# Mutating an antibody Fv against a Pseudonocardia L,D-TPase domain

The target is an L,D-TPase catalytic domain-containing protein from Pseudonocardia.

Target sequence: MLIAPVAQAAPGAAGAAQPAGGSTSLVEGTPCTVTAKACVDLTSRQAWLITDGKVDGGPVPMMPGAPDQPTPVGTFHVQWKDPHHVNTLNQSMPWSVFFADGGVAFHEGSLQRYSAGCVHLTDADAQHYYETLQVGDEVQVH

Starting Fv, with the heavy and light chains each numbered sequentially: VH: QVQLVQSGAEVKKPGASVKVSCKASGYTFTDYYINWVRQAPGQGLEWMGLIDAEDGNTNYAQKLQGRVTMTTDTSTSTAYMELRSLRSDDTAVYYCAREKFPPGLGYWGQGTLVTVSS VL: DIQMTQSPSSLSASVGDRVTITCKASQNIHNFLGWYQQKPGKAPKRLIYSASRLDSGVPSRFSGSGSGTEFTLTISNLQPEDFATYYCQQDFKLPPTFGQGTKLEIK

A model of the two together, with the target as the first chain:
Amino acid sequence: MLIAPVAQAAPGAAGAAQPAGGSTSLVEGTPCTVTAKACVDLTSRQAWLITDGKVDGGPVPMMPGAPDQPTPVGTFHVQWKDPHHVNTLNQSMPWSVFFADGGVAFHEGSLQRYSAGCVHLTDADAQHYYETLQVGDEVQVH
Amino acid sequence: QVQLVQSGAEVKKPGASVKVSCKASGYTFTDYYINWVRQAPGQGLEWMGLIDAEDGNTNYAQKLQGRVTMTTDTSTSTAYMELRSLRSDDTAVYYCAREKFPPGLGYWGQGTLVTVSS
Amino acid sequence: DIQMTQSPSSLSASVGDRVTITCKASQNIHNFLGWYQQKPGKAPKRLIYSASRLDSGVPSRFSGSGSGTEFTLTISNLQPEDFATYYCQQDFKLPPTFGQGTKLEIK
Repeated sequence: MLIAPVAQAAPGAAGAAQPAGGSTSLVEGTPCTVTAKACVDLTSRQAWLITDGKVDGGPVPMMPGAPDQPTPVGTFHVQWKDPHHVNTLNQSMPWSVFFADGGVAFHEGSLQRYSAGCVHLTDADAQHYYETLQVGDEVQVH
Repeated sequence: QVQLVQSGAEVKKPGASVKVSCKASGYTFTDYYINWVRQAPGQGLEWMGLIDAEDGNTNYAQKLQGRVTMTTDTSTSTAYMELRSLRSDDTAVYYCAREKFPPGLGYWGQGTLVTVSS
Repeated sequence: DIQMTQSPSSLSASVGDRVTITCKASQNIHNFLGWYQQKPGKAPKRLIYSASRLDSGVPSRFSGSGSGTEFTLTISNLQPEDFATYYCQQDFKLPPTFGQGTKLEIK
């Protein structure tokens, strides 16, 4: 059964992605650099938590936005968090960690269907991301 | 390309009902919600509610609860808004609108004027 | 419900001017704010999403700024086609709500 994605990320265009200018050292086993606190690989559909330049959690499975509603690529920072967010389509977004303009967040959602731009995680992983990531933490999406 | 084409203007008496249609094209109808927004003459925009085209779930503005019904017909890619027990202050242009990526009401129908007068 | 209050309610300006319209939310809406333009007899057209991001096809003389509870729409180098009514709308919580509008008139 094809169901529209539960989480409606606002769209489109990256949030204010920062200019390149961080460390060029990669975190082993990920596509991300050592300044990341969260790392997302859209191709492999995996995410990691990173502490002090080393993988601290993951990889975990994730589901990104559909091709016509893509999860933005770039370097972002956690903007705000809400464990009980409900969007204006009346869709629940449990454990939301917002990181890009247009309401793009990590949150619990289906891993079986594309999202509308958000990074869907399992409930346990979304909760763990919510409890670990703090406002200002760097999120890299590749 | 996304288009929303609405039914024509209506003139109604107080106490009657009106049903406005919104025919969608250029996208997969069941993938998106349809919002309804109205605008009384010379006034601002008022959100009326929304419907999920896939499963028919609705959310209505509280002031209209009990008088409004929103439905869809997926076989014709058409959304409907019915407003019952019309009053003169229901005179307005009624718009359907769809979310655009990035989210927000980026696609609008042309509007349907509903005039309620004795 | 989140109230959206625009100011001014109307303003007059000349072609080439720079104008600023403000919008206040009754509670924190982060950057979940859109700006819409409406000409008489036409449906609204979205200009700005996420407080500051231009929608596709919108001229760069339009810009938006702000977060939290205070937001501005700025139109630089006003053109004849910019005389219209402008609305802000929050899309943070149900029900989505619009400001009362700002009518921008020539002269």

All structures and binding effects described here are computed rather than measured, and they may be mistaken.

## 1. Light F92V

The starting design serves as the first template. Its light F92, in CDR-L3, rests against target W80 and H85, and this step replaces it with valine.

Predicted affinity decreases sharply, and the template is kept. The model cannot place the variant on the target with confidence. A plausible reason is that the short, branched valine cannot span two target rings as phenylalanine does.

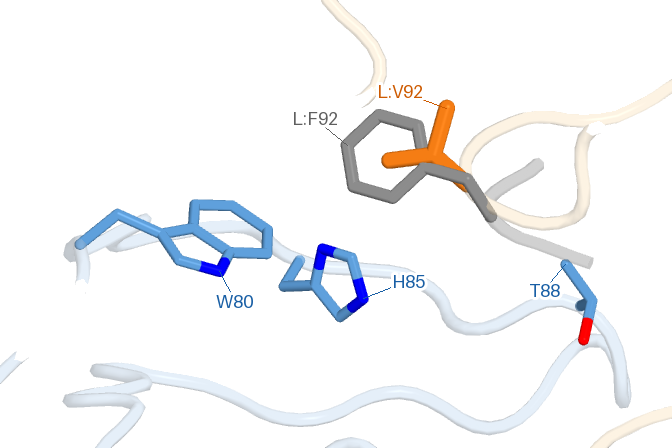
Light F92V near target W80, H85 and T88, with the old side chain in gray, the new one in orange and target residues in blue. Here and below, any dashes link polar atoms that lie close in one sampled model; the text goes by what most predictions agree on, which may be fewer bonds.

## 2. Heavy D31F + L50I

Heavy D31, in CDR-H1, has no stable contact with the target. Heavy L50, in CDR-H2, lies against target L89.

The double mutant is far less likely to bind, by the model, and is dropped. No reliable binding geometry emerges. Isoleucine branches closer to the backbone and may fit poorly beside target L89, while phenylalanine may add unwelcome bulk, but the two effects cannot be separated.

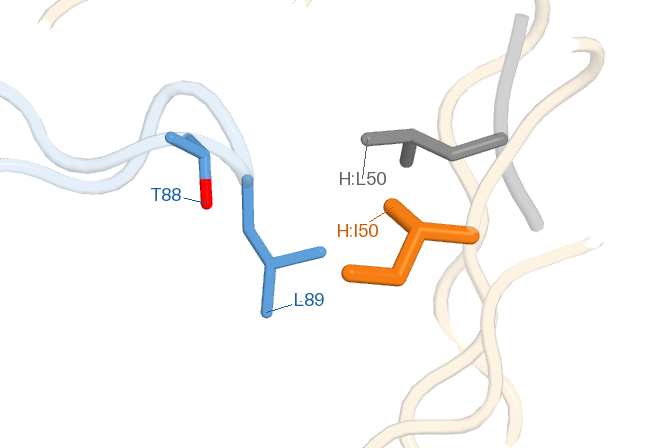
Heavy L50I with target T88 and L89.

## 3. Heavy Y33F + E99D

Heavy Y33, in CDR-H1, contacts target L89 and hydrogen-bonds to target Q91. Heavy E99, in CDR-H3, also touches target L89. The mutations remove the tyrosine hydroxyl and shorten the acid by one carbon.

The pair is predicted to boost binding, and the variant becomes the template. Heavy F33 now lies against both target L89 and Q91, without the hydrogen bond, and heavy D99 still reaches L89. Heavy Y32 gains a hydrogen bond to target Q69, and heavy K100 meets target L89 and A116, while heavy L50 loses touch with L89. The smaller side chains may let the heavy loops settle more closely around this leucine, although neither mutation can be credited alone.

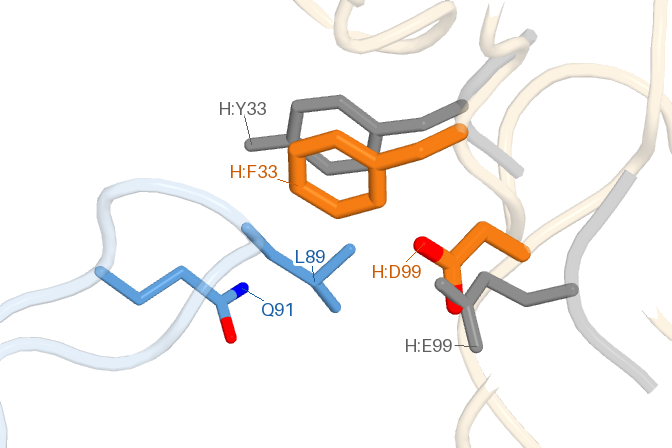
Heavy Y33F + E99D with target L89 and Q91.

## 4. Heavy F33Y + light R53T

This step restores tyrosine in place of heavy F33, which contacts target L89 and Q91. It also puts threonine at light R53, a CDR-L2 residue that lies against target D101 and forms a salt bridge with it.

Predicted affinity is essentially unchanged, so the template stays. Heavy Y33 keeps the contact with target L89 and recovers the hydrogen bond to Q91, whereas light T53 has no lasting target contact. Either both changes matter little, or they offset each other.

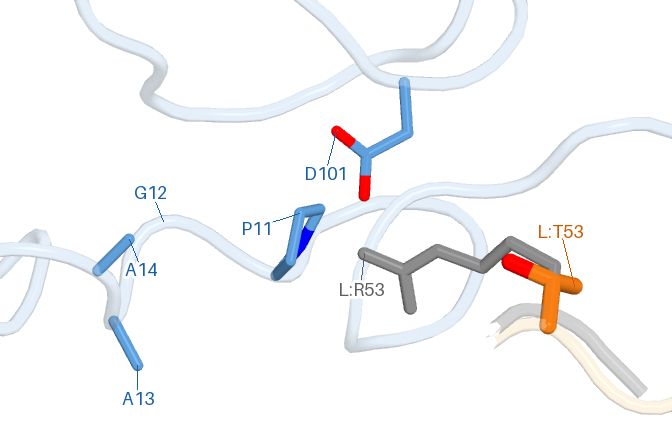
Light R53T with target D101 and the stretch from P11 to A14.

## 5. Heavy Y32L + light R53Y

Heavy Y32, in CDR-H1, hydrogen-bonds to target Q69, and light R53 pairs with target D101. They become leucine and tyrosine, respectively.

The modelled interaction gets much weaker, and the variant is set aside. Its position on the target is uncertain. Leucine cannot form the side-chain hydrogen bond, and tyrosine lacks the positive charge. Because step 4 tolerates loss of the same salt bridge, the likelier causes are the loss of heavy Y32 or the bulk of a ring at light 53.

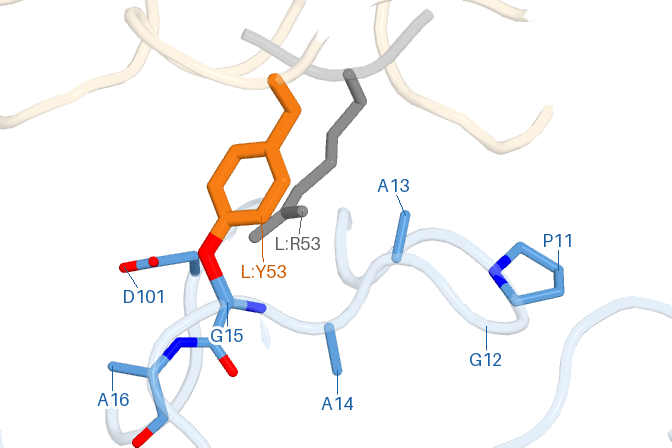
Light R53Y with target D101 and the stretch from P11 to A16.

## 6. Heavy D99T + light N31F

Heavy D99 contacts target L89, while light N31, in CDR-L1, hydrogen-bonds to target D101. The replacements are a branched, neutral threonine and a large, nonpolar phenylalanine.

This variant is predicted to bind far more weakly and is not carried forward. The Fv shifts on the target: heavy T99 only grazes target L89, light F31 only brushes target Q79 and D101, and heavy F101 loses target P70. A phenyl ring is a poor partner for a carboxylate, which may explain part of the loss, but the threonine could contribute too.

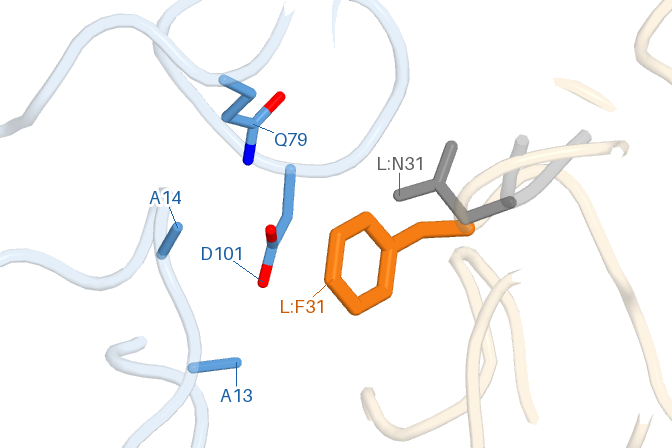
Light N31F with target A13, A14, Q79 and D101.

## 7. Heavy N59G + light L94R

Heavy N59, in CDR-H2, makes marginal contact with target N90. Light L94, in CDR-L3, sits against target T88 and N90. One side chain is removed, and the other becomes long and charged.

Together the mutations are predicted to diminish binding greatly, leaving the template as it is. The model finds no dependable arrangement of the complex. Arginine may fit badly against this uncharged stretch of the target, and glycine may loosen the heavy chain nearby.

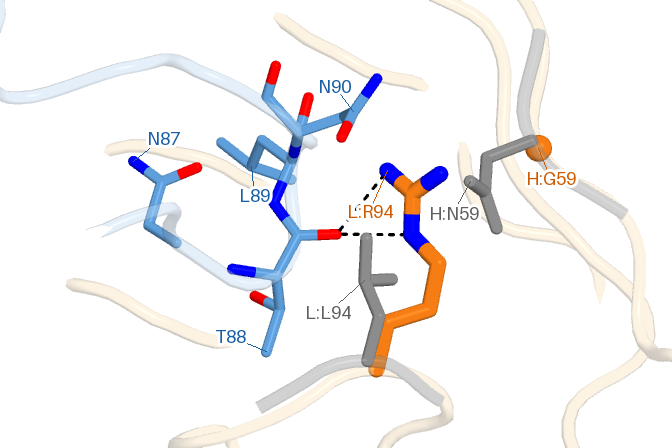
Light L94R + heavy N59G with target N87, T88, L89 and N90.

## 8. Light S52R

Light S52, in CDR-L2, is only just in contact with target D101. This step changes it to arginine.

Predicted affinity increases, and the mutation joins heavy Y33F + E99D in the template. Light R52 forms a salt bridge with target D101, which light R53 also engages. Arginine has the reach and positive charge that serine lacks, and since this is the only mutation, the new charge pair is the likely source of the gain.

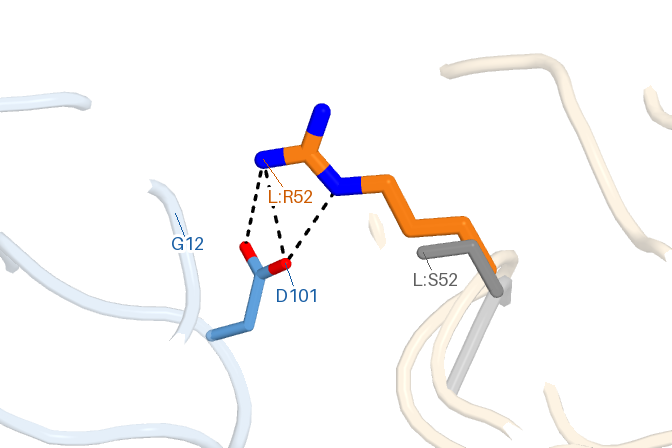
Light S52R with target G12 and D101.

## 9. Heavy F101H + light L94Y

Heavy F101, in CDR-H3, covers target Q69 and P70, and light L94 contacts target T88 and N90. They become histidine and tyrosine.

By the model, the resulting Fv is much less likely to bind, and the template is retained. Heavy H101 keeps only target Q69, and light Y94 keeps only target T88. The binding geometry shifts, breaking the contacts of heavy Y32, F33 and D99 with target Q69, Q91 and L89, respectively. Histidine may be too small and polar to cover the proline, or tyrosine too large for the leucine's place.

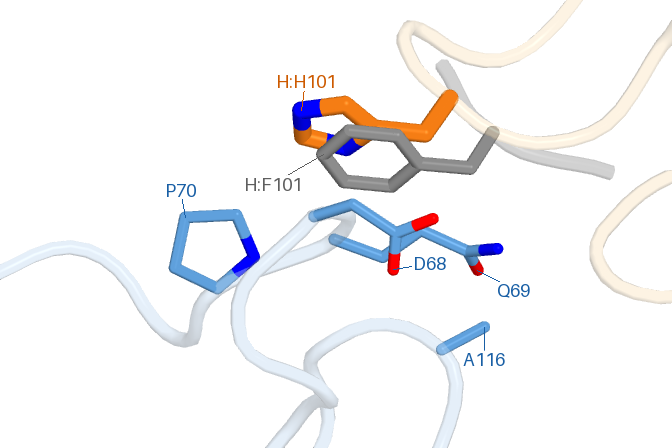
Heavy F101H with target D68, Q69, P70 and A116.

## 10. Heavy D31E + light S50L

In the current template, heavy D31 sits close to target D68, another negative charge. Light S50, in CDR-L2, touches target D101 and hydrogen-bonds to the backbone of target G102. The step lengthens the acid and swaps the serine for leucine.

A large decrease in predicted affinity follows, and neither mutation is kept. Heavy E31 has no persistent target contact, and light L50 rests on target G102 without a hydrogen bond. Light F32 loses target F98, and light R53 no longer lies against D101. Contacts gained between heavy N59 and target N90, and between light D91 and target T88, do not compensate. Leucine probably crowds a spot suited to a small hydroxyl, though its effect is not isolated.

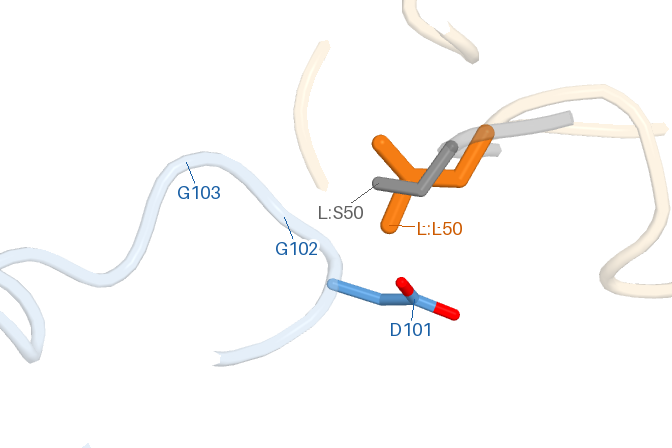
Light S50L with target D101, G102 and G103.

## 11. Light F32M

Light F32, in CDR-L1, lies against target W80, F98 and G103. Methionine replaces its ring with a flexible, nonpolar chain.

The modelled interaction stays about as strong, and the template keeps phenylalanine. Light M32 retains only target W80, while light P96 gains contact with target T88. Nonpolar contact with the tryptophan may be enough here, or the new contact may offset those lost.

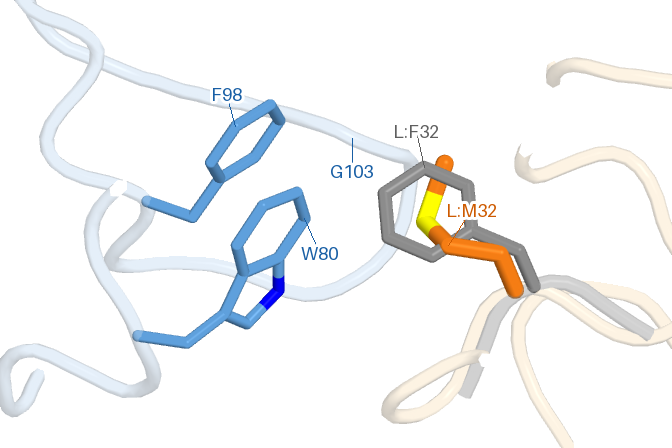
Light F32M with target W80, F98 and G103.

## 12. Light H30D

Light H30, also in CDR-L1, leans on target W80. Here it becomes aspartate.

The mutation is predicted to diminish binding severely and is discarded. The model gives no trustworthy placement for the variant. A short, negatively charged side chain is probably a poor substitute for a ring against tryptophan, consistent with the loss seen for light F92V beside the same target residue.

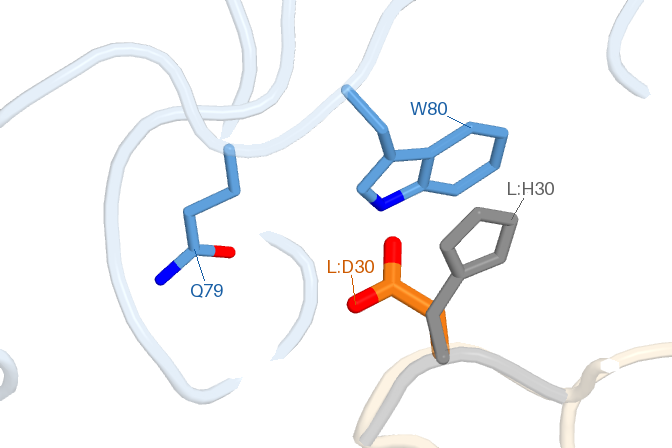
Light H30D with target Q79 and W80, the variant being superimposed on the template's pose.

## 13. Heavy F101G

This step removes the side chain of heavy F101, which contacts target Q69 and P70.

The variant is predicted to bind more weakly, so the template stands. Heavy G101 scarcely reaches target Q69, although heavy Y32 now lies against that residue. Heavy D99 and K100 both lose target L89, and K100 also loses target A116. The ring therefore seems to supply contact of its own and help position CDR-H3, which glycine may make more flexible.

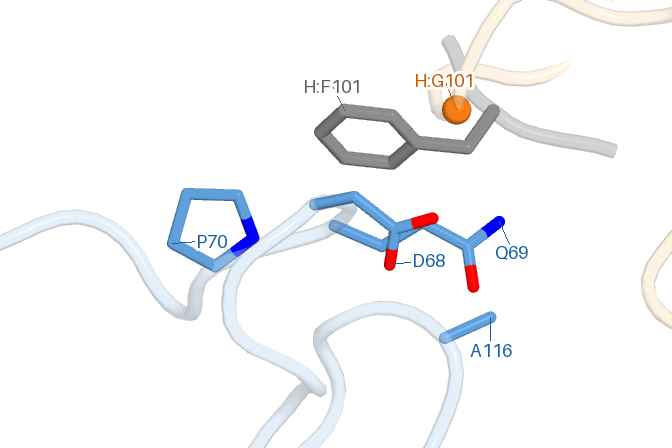
Heavy F101G with target D68, Q69, P70 and A116.

## 14. Heavy F33W

Heavy F33 contacts target L89 and Q91. Tryptophan enlarges its ring system.

Predicted affinity decreases steeply, and the mutation is not adopted. Heavy W33 keeps target L89 but loses Q91, and the Fv moves. Heavy D31 and Y32 make new contacts with target Q69, and heavy D52 meets L89. However, heavy D99 and K100 leave L89, and light F32 leaves target F98. With phenylalanine and tyrosine both accommodated here, the indole appears too large.

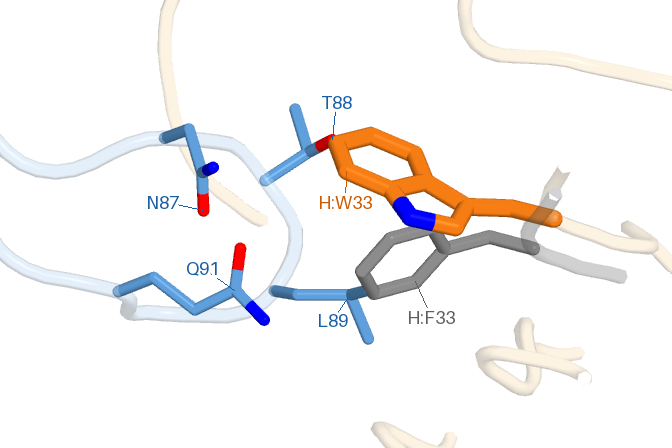
Heavy F33W with target N87, T88, L89 and Q91.

## Final design and what the target favors

The best design carries heavy Y33F + E99D and light S52R. It is predicted to bind much more tightly than the starting Fv, and its interface is modelled with confidence.

Final sequence: VH: QVQLVQSGAEVKKPGASVKVSCKASGYTFTDYFINWVRQAPGQGLEWMGLIDAEDGNTNYAQKLQGRVTMTTDTSTSTAYMELRSLRSDDTAVYYCARDKFPPGLGYWGQGTLVTVSS VL: DIQMTQSPSSLSASVGDRVTITCKASQNIHNFLGWYQQKPGKAPKRLIYSARRLDSGVPSRFSGSGSGTEFTLTISNLQPEDFATYYCQQDFKLPPTFGQGTKLEIK

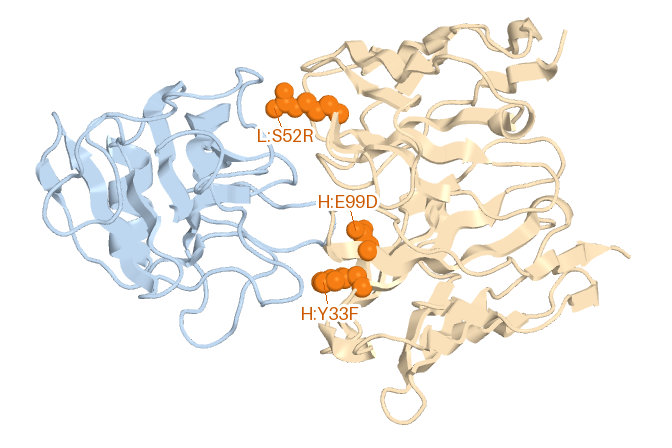
The final complex, with the target in pale blue, the Fv in pale orange and side chains that differ from the start as orange spheres.

On the heavy chain, the predictions favor close contact around target L89 from F33, D99 and K100. Position 33 suits a single aromatic ring, with tryptophan disfavored. Phenylalanine is favored at heavy 101, over target Q69 and P70, and the best design keeps the hydrogen bond from heavy Y32 to Q69. Heavy E54 also pairs with target R113, a contact no step tests.

On the light chain, the predictions favor the rings of H30 and F92 against target W80, while position 32 accepts phenylalanine or methionine. Target D101 suits positive and polar partners: arginine at light 52 raises predicted affinity, whereas the one at light 53 seems more dispensable. Paired mutations suggest, less firmly, keeping light N31 and S50 small and polar, and keeping leucine at light 94 against target T88 and N90.

The changes to avoid, by the model, are shrinking light H30, light F92 or heavy F101, enlarging heavy F33 to tryptophan, and probably placing bulky nonpolar side chains beside target D101.